The binder covers a largely hydrophobic surface on a DUF4160 domain-containing protein from Spirosoma, made up of helical segments, neighbouring strand residues and loops that include the amino terminus. The binder is a 118-residue nanobody, numbered sequentially along its chain rather than by an antibody scheme. All structures and binding effects are computed, and none is measured.

Target sequence: MPTVFTQAGLRFFFVMFDLLNEPFHIHVGDGGRKLCKYWIFADGVVQLADNQGFKQRELNNIEKTLAEQMPYIQETYGAYCTKNNIAVNYKIRRVA

Starting nanobody sequence: EVQLQESGGGLVQAGGSLRLSCAASGSTSGISYTGWYRQAPGKQREVVAVINTGGGTGYVDSVKGRFTISRDNAKNTVYLQMNSLKPEDTAVYYCNVEFKNPGTPEEWGKGTLVTVSS

Backbone model:
């Protein structure tokens, strides 16, 4: 599971199985039993996909971190896709 | 703790086939998924195929339709069937396991060389 970065005791990482099978998302874990997953859209918007053990205040802080690091996150995703010959695949938001 | 042993590499002509094996031993119940990666000379290691414990698979586009990942749970072994091999498939192939606990470091095999001659 490639780590994108760590901040405030949290690990932000990709799962290779997921990158081959699903639109881009990032996992966030505390190294214990807290784990969540966010969809990352091409425009840099995030959406909570799954949460195990994080409280809402913690999720709000995670979302601020994701927004602050979004250029790096998307650059790292693009580089991983290029390195591994994977087509870039962002989840499409419905606008209607 | 998990130990991984790859086997099945060798020299084959273009259009040929090989089957790689990755045998896992030790505390295998914590494995989330197993993957095959490859590293060609002068290149970075790249993913080839992945399989989870439920039998779900994923492949990079360059190997779809030619390579098949599979597993035998009774033997704790994951296979990579490589058909229609091309010279560009020449690489050291590595087995990797990722664990359900994201704090547990992944484990890698030592690799097995596949050489595809034209």
């Amino acid at each position: 599971m490639p780590t994108v970065f760590t901040q405030a005791g949290l690990r932000f990482f990709f799962v290779m199985f997921d990158l081959l099978n699903e639109p881009f998302h990032i996992h966030v874990g505390d190294g214990g039993r807290k784990l969540c997953k966010y969809w990352i859209f091409a425009d840099g918007v995030v959406q909570l996909a799954d949460n195990q053990g994080f409280k809402q205040r913690e999720l709000n802080n995670i979302e601020k971190t994701l927004a602050e690091q979004m250029p790096y996150i998307q650059e790292t995703y693009g580089a991983y896709c290029t390195k591994n010959n994977i087509a870039v695949n962002y989840k499409i938001r419905r606008v209607a | 703790e998990v130990q991984l042993q790859e086997s099945g590499g060798g020299l084959v002509q273009a259009g040929g086939s090989l089957r790689l094996s990755c045998a896992a031993s030790g505390s295998t119940s914590g494995i989330s998924y197993t993957g095959w990666y490859r590293q060609a000379p002068g290149k970075q290691r790249e993913v080839v195929a992945v399989i989870n414990t439920g039998g779900g698979t994923g492949y990079v586009d360059s190997v779809k339709g030619r390579f098949t990942i599979s597993r035998d749970n009774a033997k704790n072994t994951v296979y990579l069937q490589m058909n229609s091999l091309k010279p560009e498939d020449t690489a050291v192939y590595y087995c990797n396991v990722e664990f359900k606990n994201p704090g547990t470091p992944e484990e890698w095999g030592k690799g097995t060389l596949v050489t595809v001659s034209s």

In the starting complex, nanobody Tyr33, Val50 and Asn52 gather around target Phe17. Framework residues Gln44, Glu46 and Val47 meet target Lys83, Asn85 and Asn84, respectively, while CDR3 reaches target Met1, Arg11 and Phe13. Substitutions are all in the nanobody, and each variant is compared with the parent sequence, the best design up to that point.

V50I is expected to help greatly. In CDR2, Val50 packs against target Phe17 and Leu20, and isoleucine extends this contact to Met16. The extra carbon probably fills the hydrophobic patch more completely, outweighing the loss of a hydrogen bond from nanobody Tyr33 to the target's Met16 backbone. This variant becomes the parent sequence.

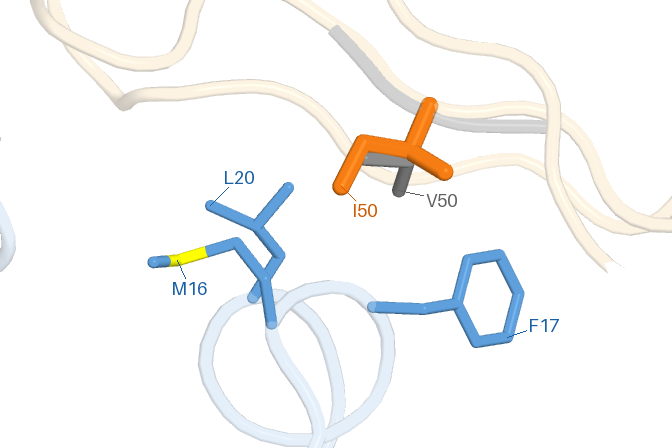
V50I beside target Met16, Phe17 and Leu20, with the old side chain in gray, the new one in orange and target residues in blue. These views use one predicted model apiece and draw its polar contacts as dashes; some don't hold up in repeat predictions, and the text doesn't count them.

With I50T, E98D and F99V, the nanobody is much less likely to bind, by the model, and no reliable complex emerges. In the parent sequence, Glu98 and, marginally, Phe99 contact target Met1 from CDR3. Threonine would bring a hydroxyl to the nonpolar patch that Ile50 covers, a plausible cost that cannot be separated from the other substitutions.

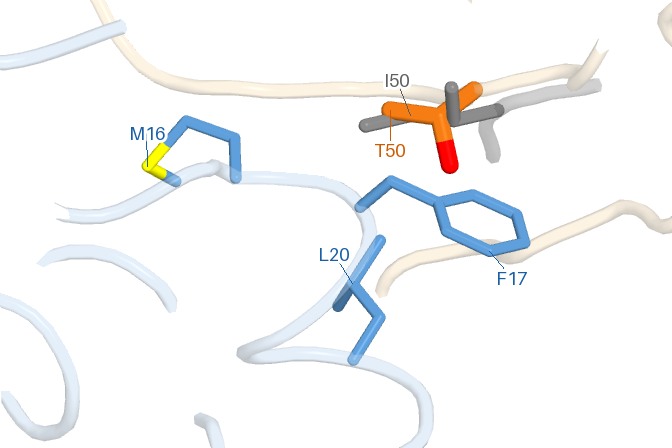
I50T with target Met16, Phe17 and Leu20.

T57K, F99Y and P102G together are expected to hurt. Thr57 in CDR2 makes a backbone hydrogen bond to target Asn21, whereas Lys57 only brushes Asn21 and Phe17. Position 99 stays at the margin of target Met1, and Gly102 gains a backbone hydrogen bond to target Arg11. Nanobody Val60 also loses its packing against target Asn85. These losses, and perhaps a more flexible CDR3, may outweigh the new bond.

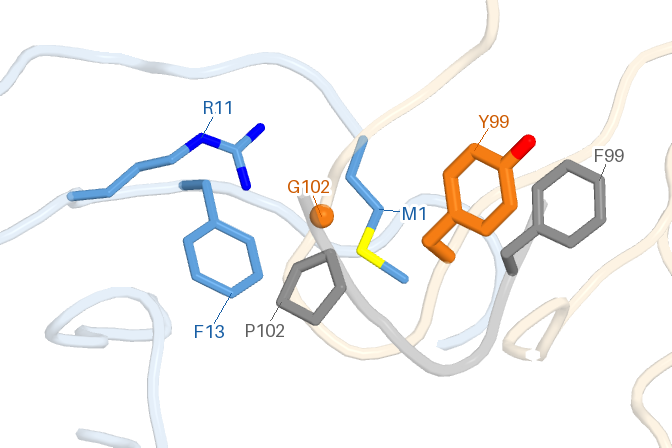
P102G and F99Y with target Met1, Arg11 and Phe13.

G58N alone makes binding far less likely, by the model. Gly58 in CDR2 lies lightly against target Phe17, Leu20 and Asn21. Asparagine packs against these residues and hydrogen-bonds to Asn21 and the Phe17 backbone, but nanobody Val47 and Val60 lose their hold on target Asn84 and Asn85. A side chain here may shift the nanobody, buying local contacts at the framework's expense.

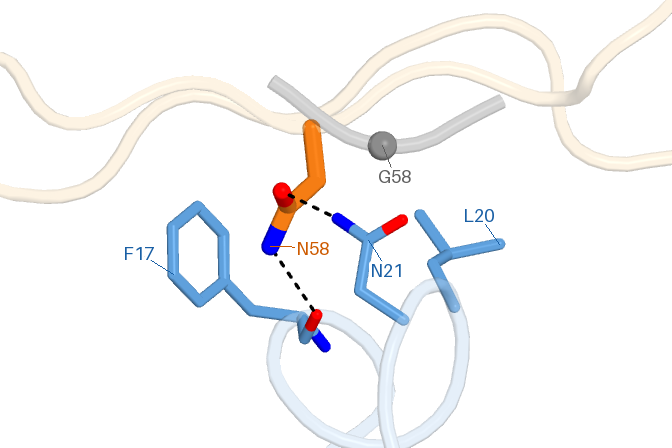
G58N with target Phe17, Leu20 and Asn21.

The combination of T28I, N52D and E98D is expected to help. Position 28 in CDR1 makes no lasting target contact as either residue. Asp52 packs against target Phe17 as asparagine does, and the shorter Asp98 keeps both the packing against target Met1 and the hydrogen bond to its backbone. These unchanged contacts do not explain the gain. All three substitutions enter the parent sequence.

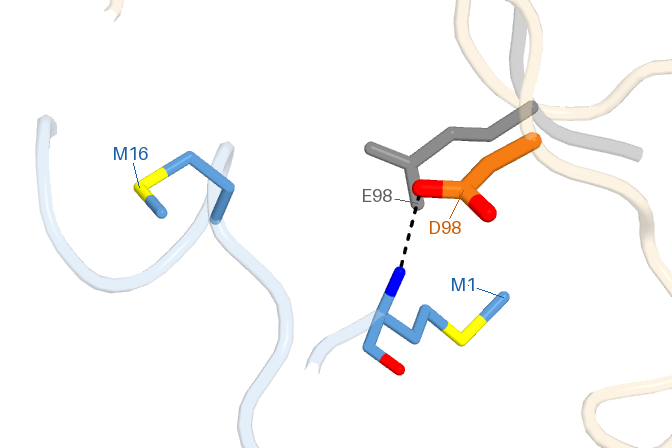
E98D with target Met1 and Met16.

Pairing Y33Q with P102L is expected to hurt badly. In CDR1, Tyr33 packs against target Val15 and Phe17, while glutamine only grazes that region. Pro102, in the current parent sequence, packs against target Phe13 and hydrogen-bonds through its backbone to Arg11. Leucine contacts Phe13 and Met1 but lacks that bond. Either the missing aromatic ring or the altered CDR3 could be responsible.

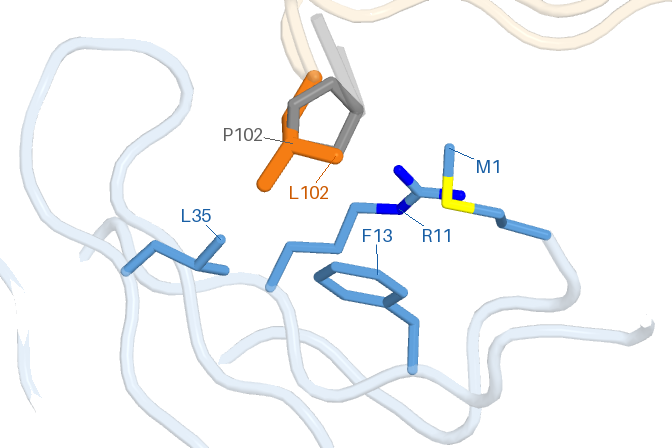
P102L with target Met1, Arg11, Phe13 and Leu35.

A variant carrying I50L, T57Y and P102Y is much less likely to bind, by the model. Leu50 meets the same target residues as isoleucine, and position 57 remains peripheral. Tyr102 keeps the contacts with target Arg11 and Phe13 and adds Met1 and Leu35. The contacts do not account for the decline, although leucine's different branching or the loss of proline's rigidity might contribute.

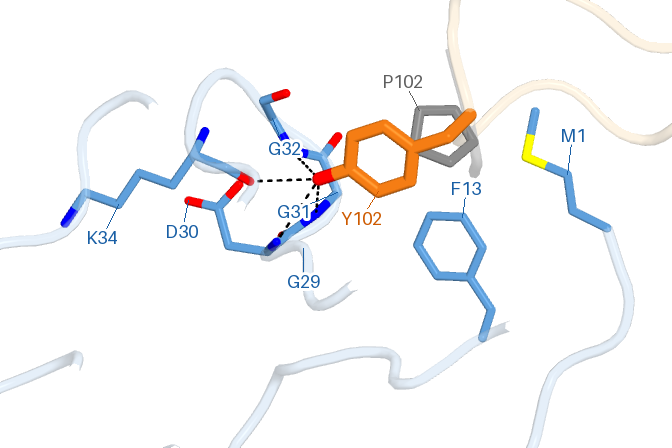
P102Y with target Met1, Phe13, Lys34 and the stretch from Gly29 to Gly32.

A large loss is expected from I50F, T57Q and Y59I, all in CDR2. The model finds no convincing placement for this nanobody. Thr57 and Tyr59 only skim the target in the parent sequence, so suspicion falls on Phe50, whose ring may be too bulky for the space beside target Met16, Phe17 and Leu20.

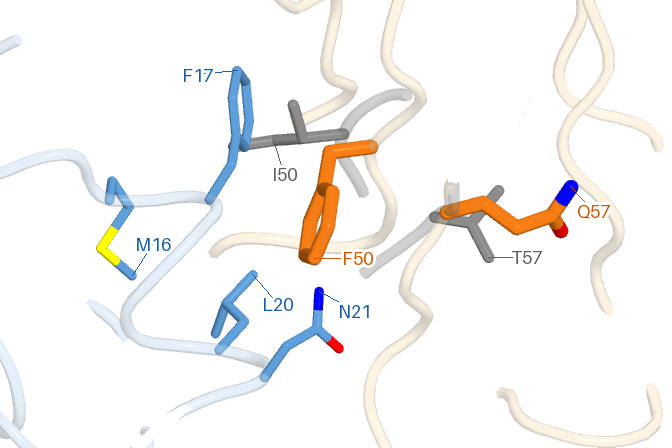
I50F and T57Q with target Met16, Phe17, Leu20 and Asn21.

G56S, G58F and D98N are together expected to hurt severely, and they leave the binding mode unresolved. Both glycines sit close to target Phe17, where added side chains could crowd the interface, as G58N suggests for position 58. Asn98 also removes a negative charge beside target Met1.

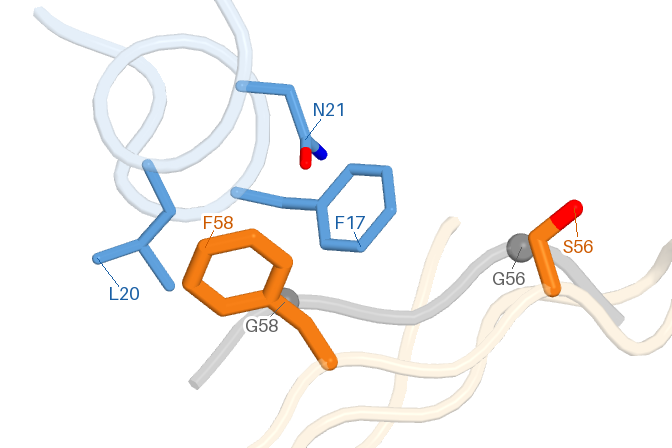
G58F and G56S with target Phe17, Leu20 and Asn21.

By the model, I50D on its own leaves the nanobody far less likely to bind. Isoleucine's packing against target Met16, Phe17 and Leu20 gives way to no dependable complex. Burying a carboxylate among nonpolar side chains costs hydration without supplying a charge partner, which is the likely cause.

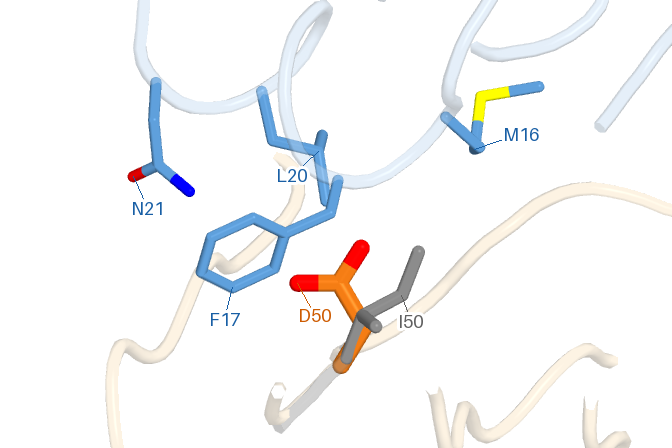
I50D laid onto the parent sequence's pose, with target Met16, Phe17, Leu20 and Asn21.

T57I with D98N is expected to hurt considerably, and the predicted arrangement is again uncertain. Thr57 has only glancing contact with target Phe17 and Asn21, whereas Asp98 hydrogen-bonds to the Met1 backbone. A carboxylate may suit the target's amino terminus better than a neutral amide does, though T57I could share the blame.

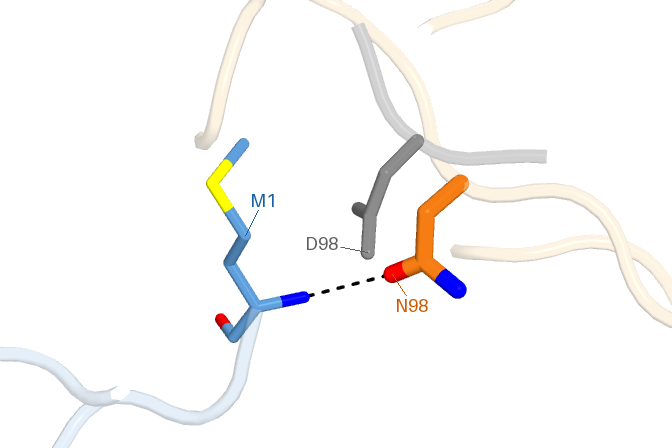
D98N with target Met1.

Binding becomes much less likely, by the model, with Y33S, G58Y and E106D. No trustworthy complex forms. Serine removes the ring that lies against target Val15 and Phe17, and tyrosine adds bulk where Gly58 approaches Phe17, Leu20 and Asn21. Either seems a likelier cause than shortening Glu106, a CDR3 residue at the fringe of target Met1.

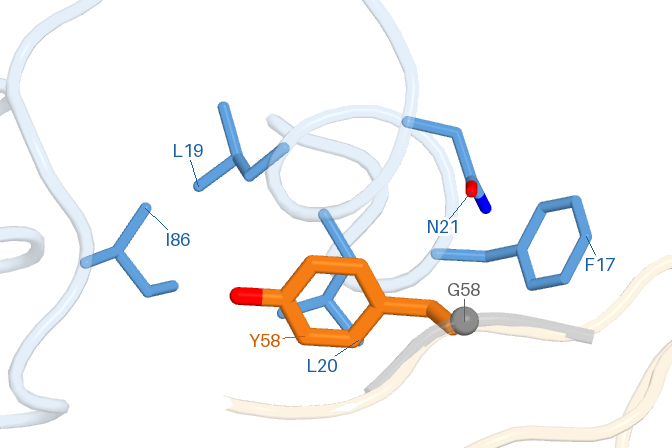
G58Y laid onto the parent sequence's pose, with target Phe17, Leu19, Leu20, Asn21 and Ile86.

Y59M is expected to make little difference. Tyrosine and methionine each make only faint contact with target Leu20, so the interface appears not to depend on a ring at this position. The parent sequence keeps Tyr59.

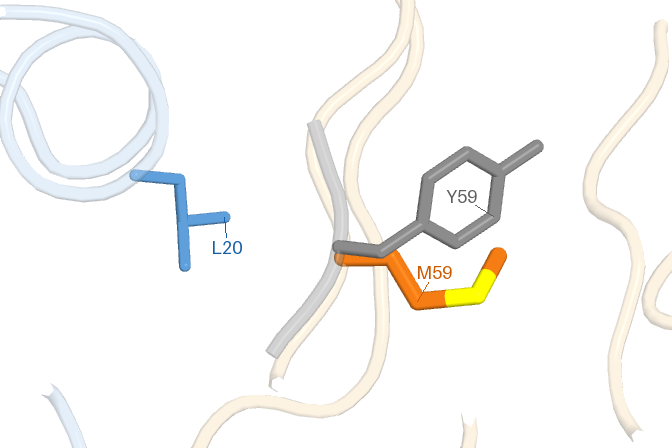
Y59M with target Leu20.

For Y33W with T57A, the model makes binding far less likely and settles on no firm geometry. Tryptophan remains aromatic, but it may be too large for Tyr33's place against target Val15 and Phe17. Alanine trims a residue on the edge of target Asn21, and its share of the effect is unknown.

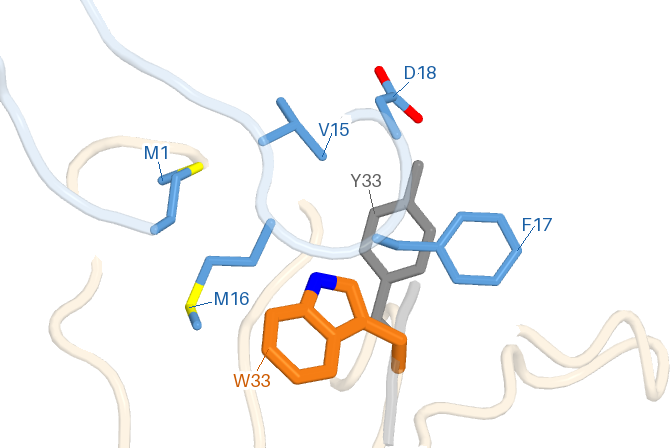
Y33W with target Met1, Val15, Met16, Phe17 and Asp18.

Y33D, D52L and G56H are expected to hurt heavily, with no credible complex predicted. All three positions border target Phe17 in the parent sequence. Exchanging the Tyr33 ring for a charge while enlarging the other two residues probably spoils the fit around it.

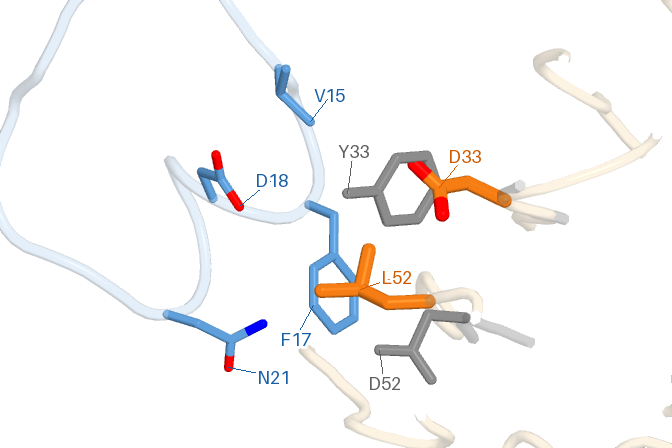
Y33D and D52L laid onto the parent sequence's pose, with target Val15, Phe17, Asp18 and Asn21.

Combining D52F, Y59H and G103D makes the nanobody much less likely to bind, by the model, and its position on the target becomes ill-defined. In the parent sequence, Asp52 packs against target Phe17, while Tyr59 and Gly103 lie at the edges of target Leu20 and Arg11, respectively. A phenyl ring at position 52 may crowd Phe17, but this variant does not isolate it.

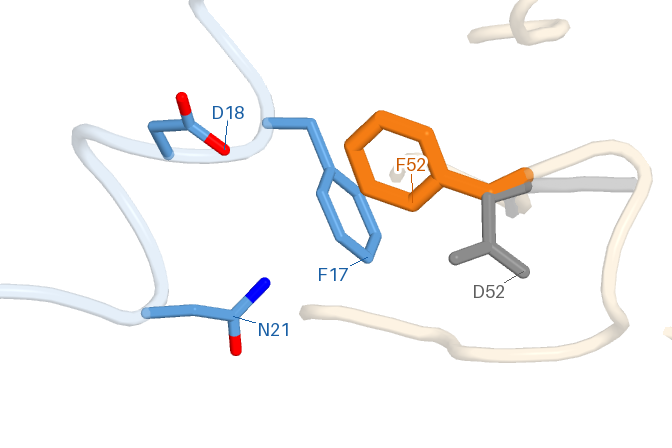
D52F with target Phe17, Asp18 and Asn21.

S32A with G103D is expected to help. Position 32 in CDR1 has no persistent target contact before or after the substitution. In CDR3, Gly103 scarcely reaches target Arg11, whereas aspartate forms a salt bridge with it. This charge pairing is the likeliest source of the gain, although Ala32 may contribute indirectly. The result also suggests that the preceding variant's loss stems from D52F or Y59H. Both Ala32 and Asp103 are retained.

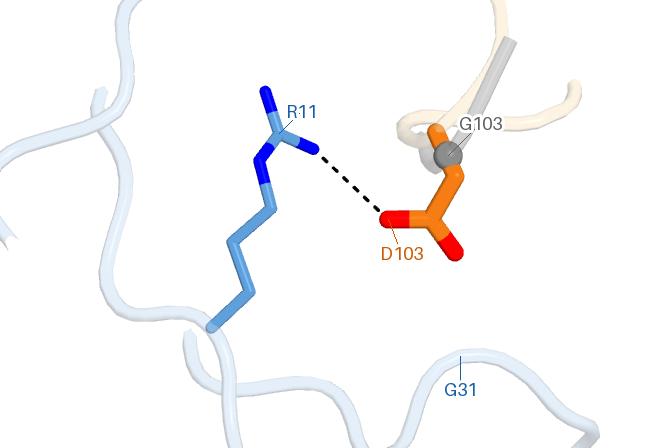
G103D with target Arg11 and Gly31.

The best design overall carries T28I, S32A, V50I, N52D, E98D and G103D. Its interface is predicted with confidence, and by the model it is far more likely to bind than the starting nanobody.

Final nanobody sequence: EVQLQESGGGLVQAGGSLRLSCAASGSISGIAYTGWYRQAPGKQREVVAIIDTGGGTGYVDSVKGRFTISRDNAKNTVYLQMNSLKPEDTAVYYCNVDFKNPDTPEEWGKGTLVTVSS

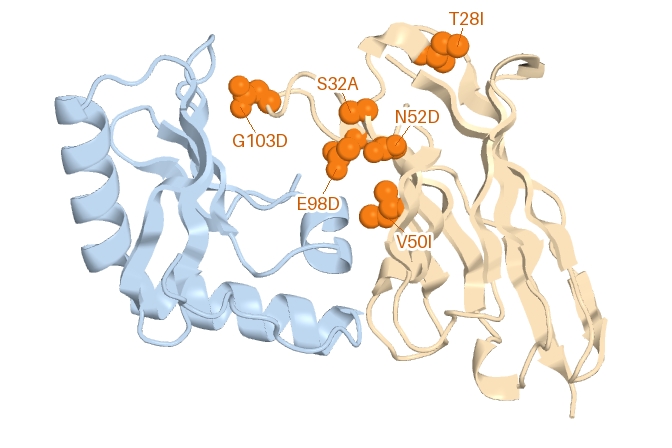
The whole final complex, with the target in pale blue, the nanobody in pale orange and the side chains that differ from the start as orange spheres.

The predictions favor a closely fitted hydrophobic centre over target Met16, Phe17 and Leu20. Isoleucine at nanobody position 50 has the clearest support, flanked by Tyr33 against target Met1, Val15 and Phe17 and by a compact aspartate at position 52. Framework Val47 and Gln44 extend the interface to target Asn84 and Lys83. In CDR3, the favored residues are an acidic side chain at position 98 for the target's Met1 backbone, proline at 102 against Phe13, and aspartate at 103 opposite Arg11.

The predictions argue most directly against a negative charge at position 50 and against replacing Gly58, even where doing so adds hydrogen bonds. Replacing Tyr33, Thr57 or Pro102, placing large hydrophobic residues at position 52, and neutralizing Asp98 also accompany predicted losses, though only in combination with other substitutions.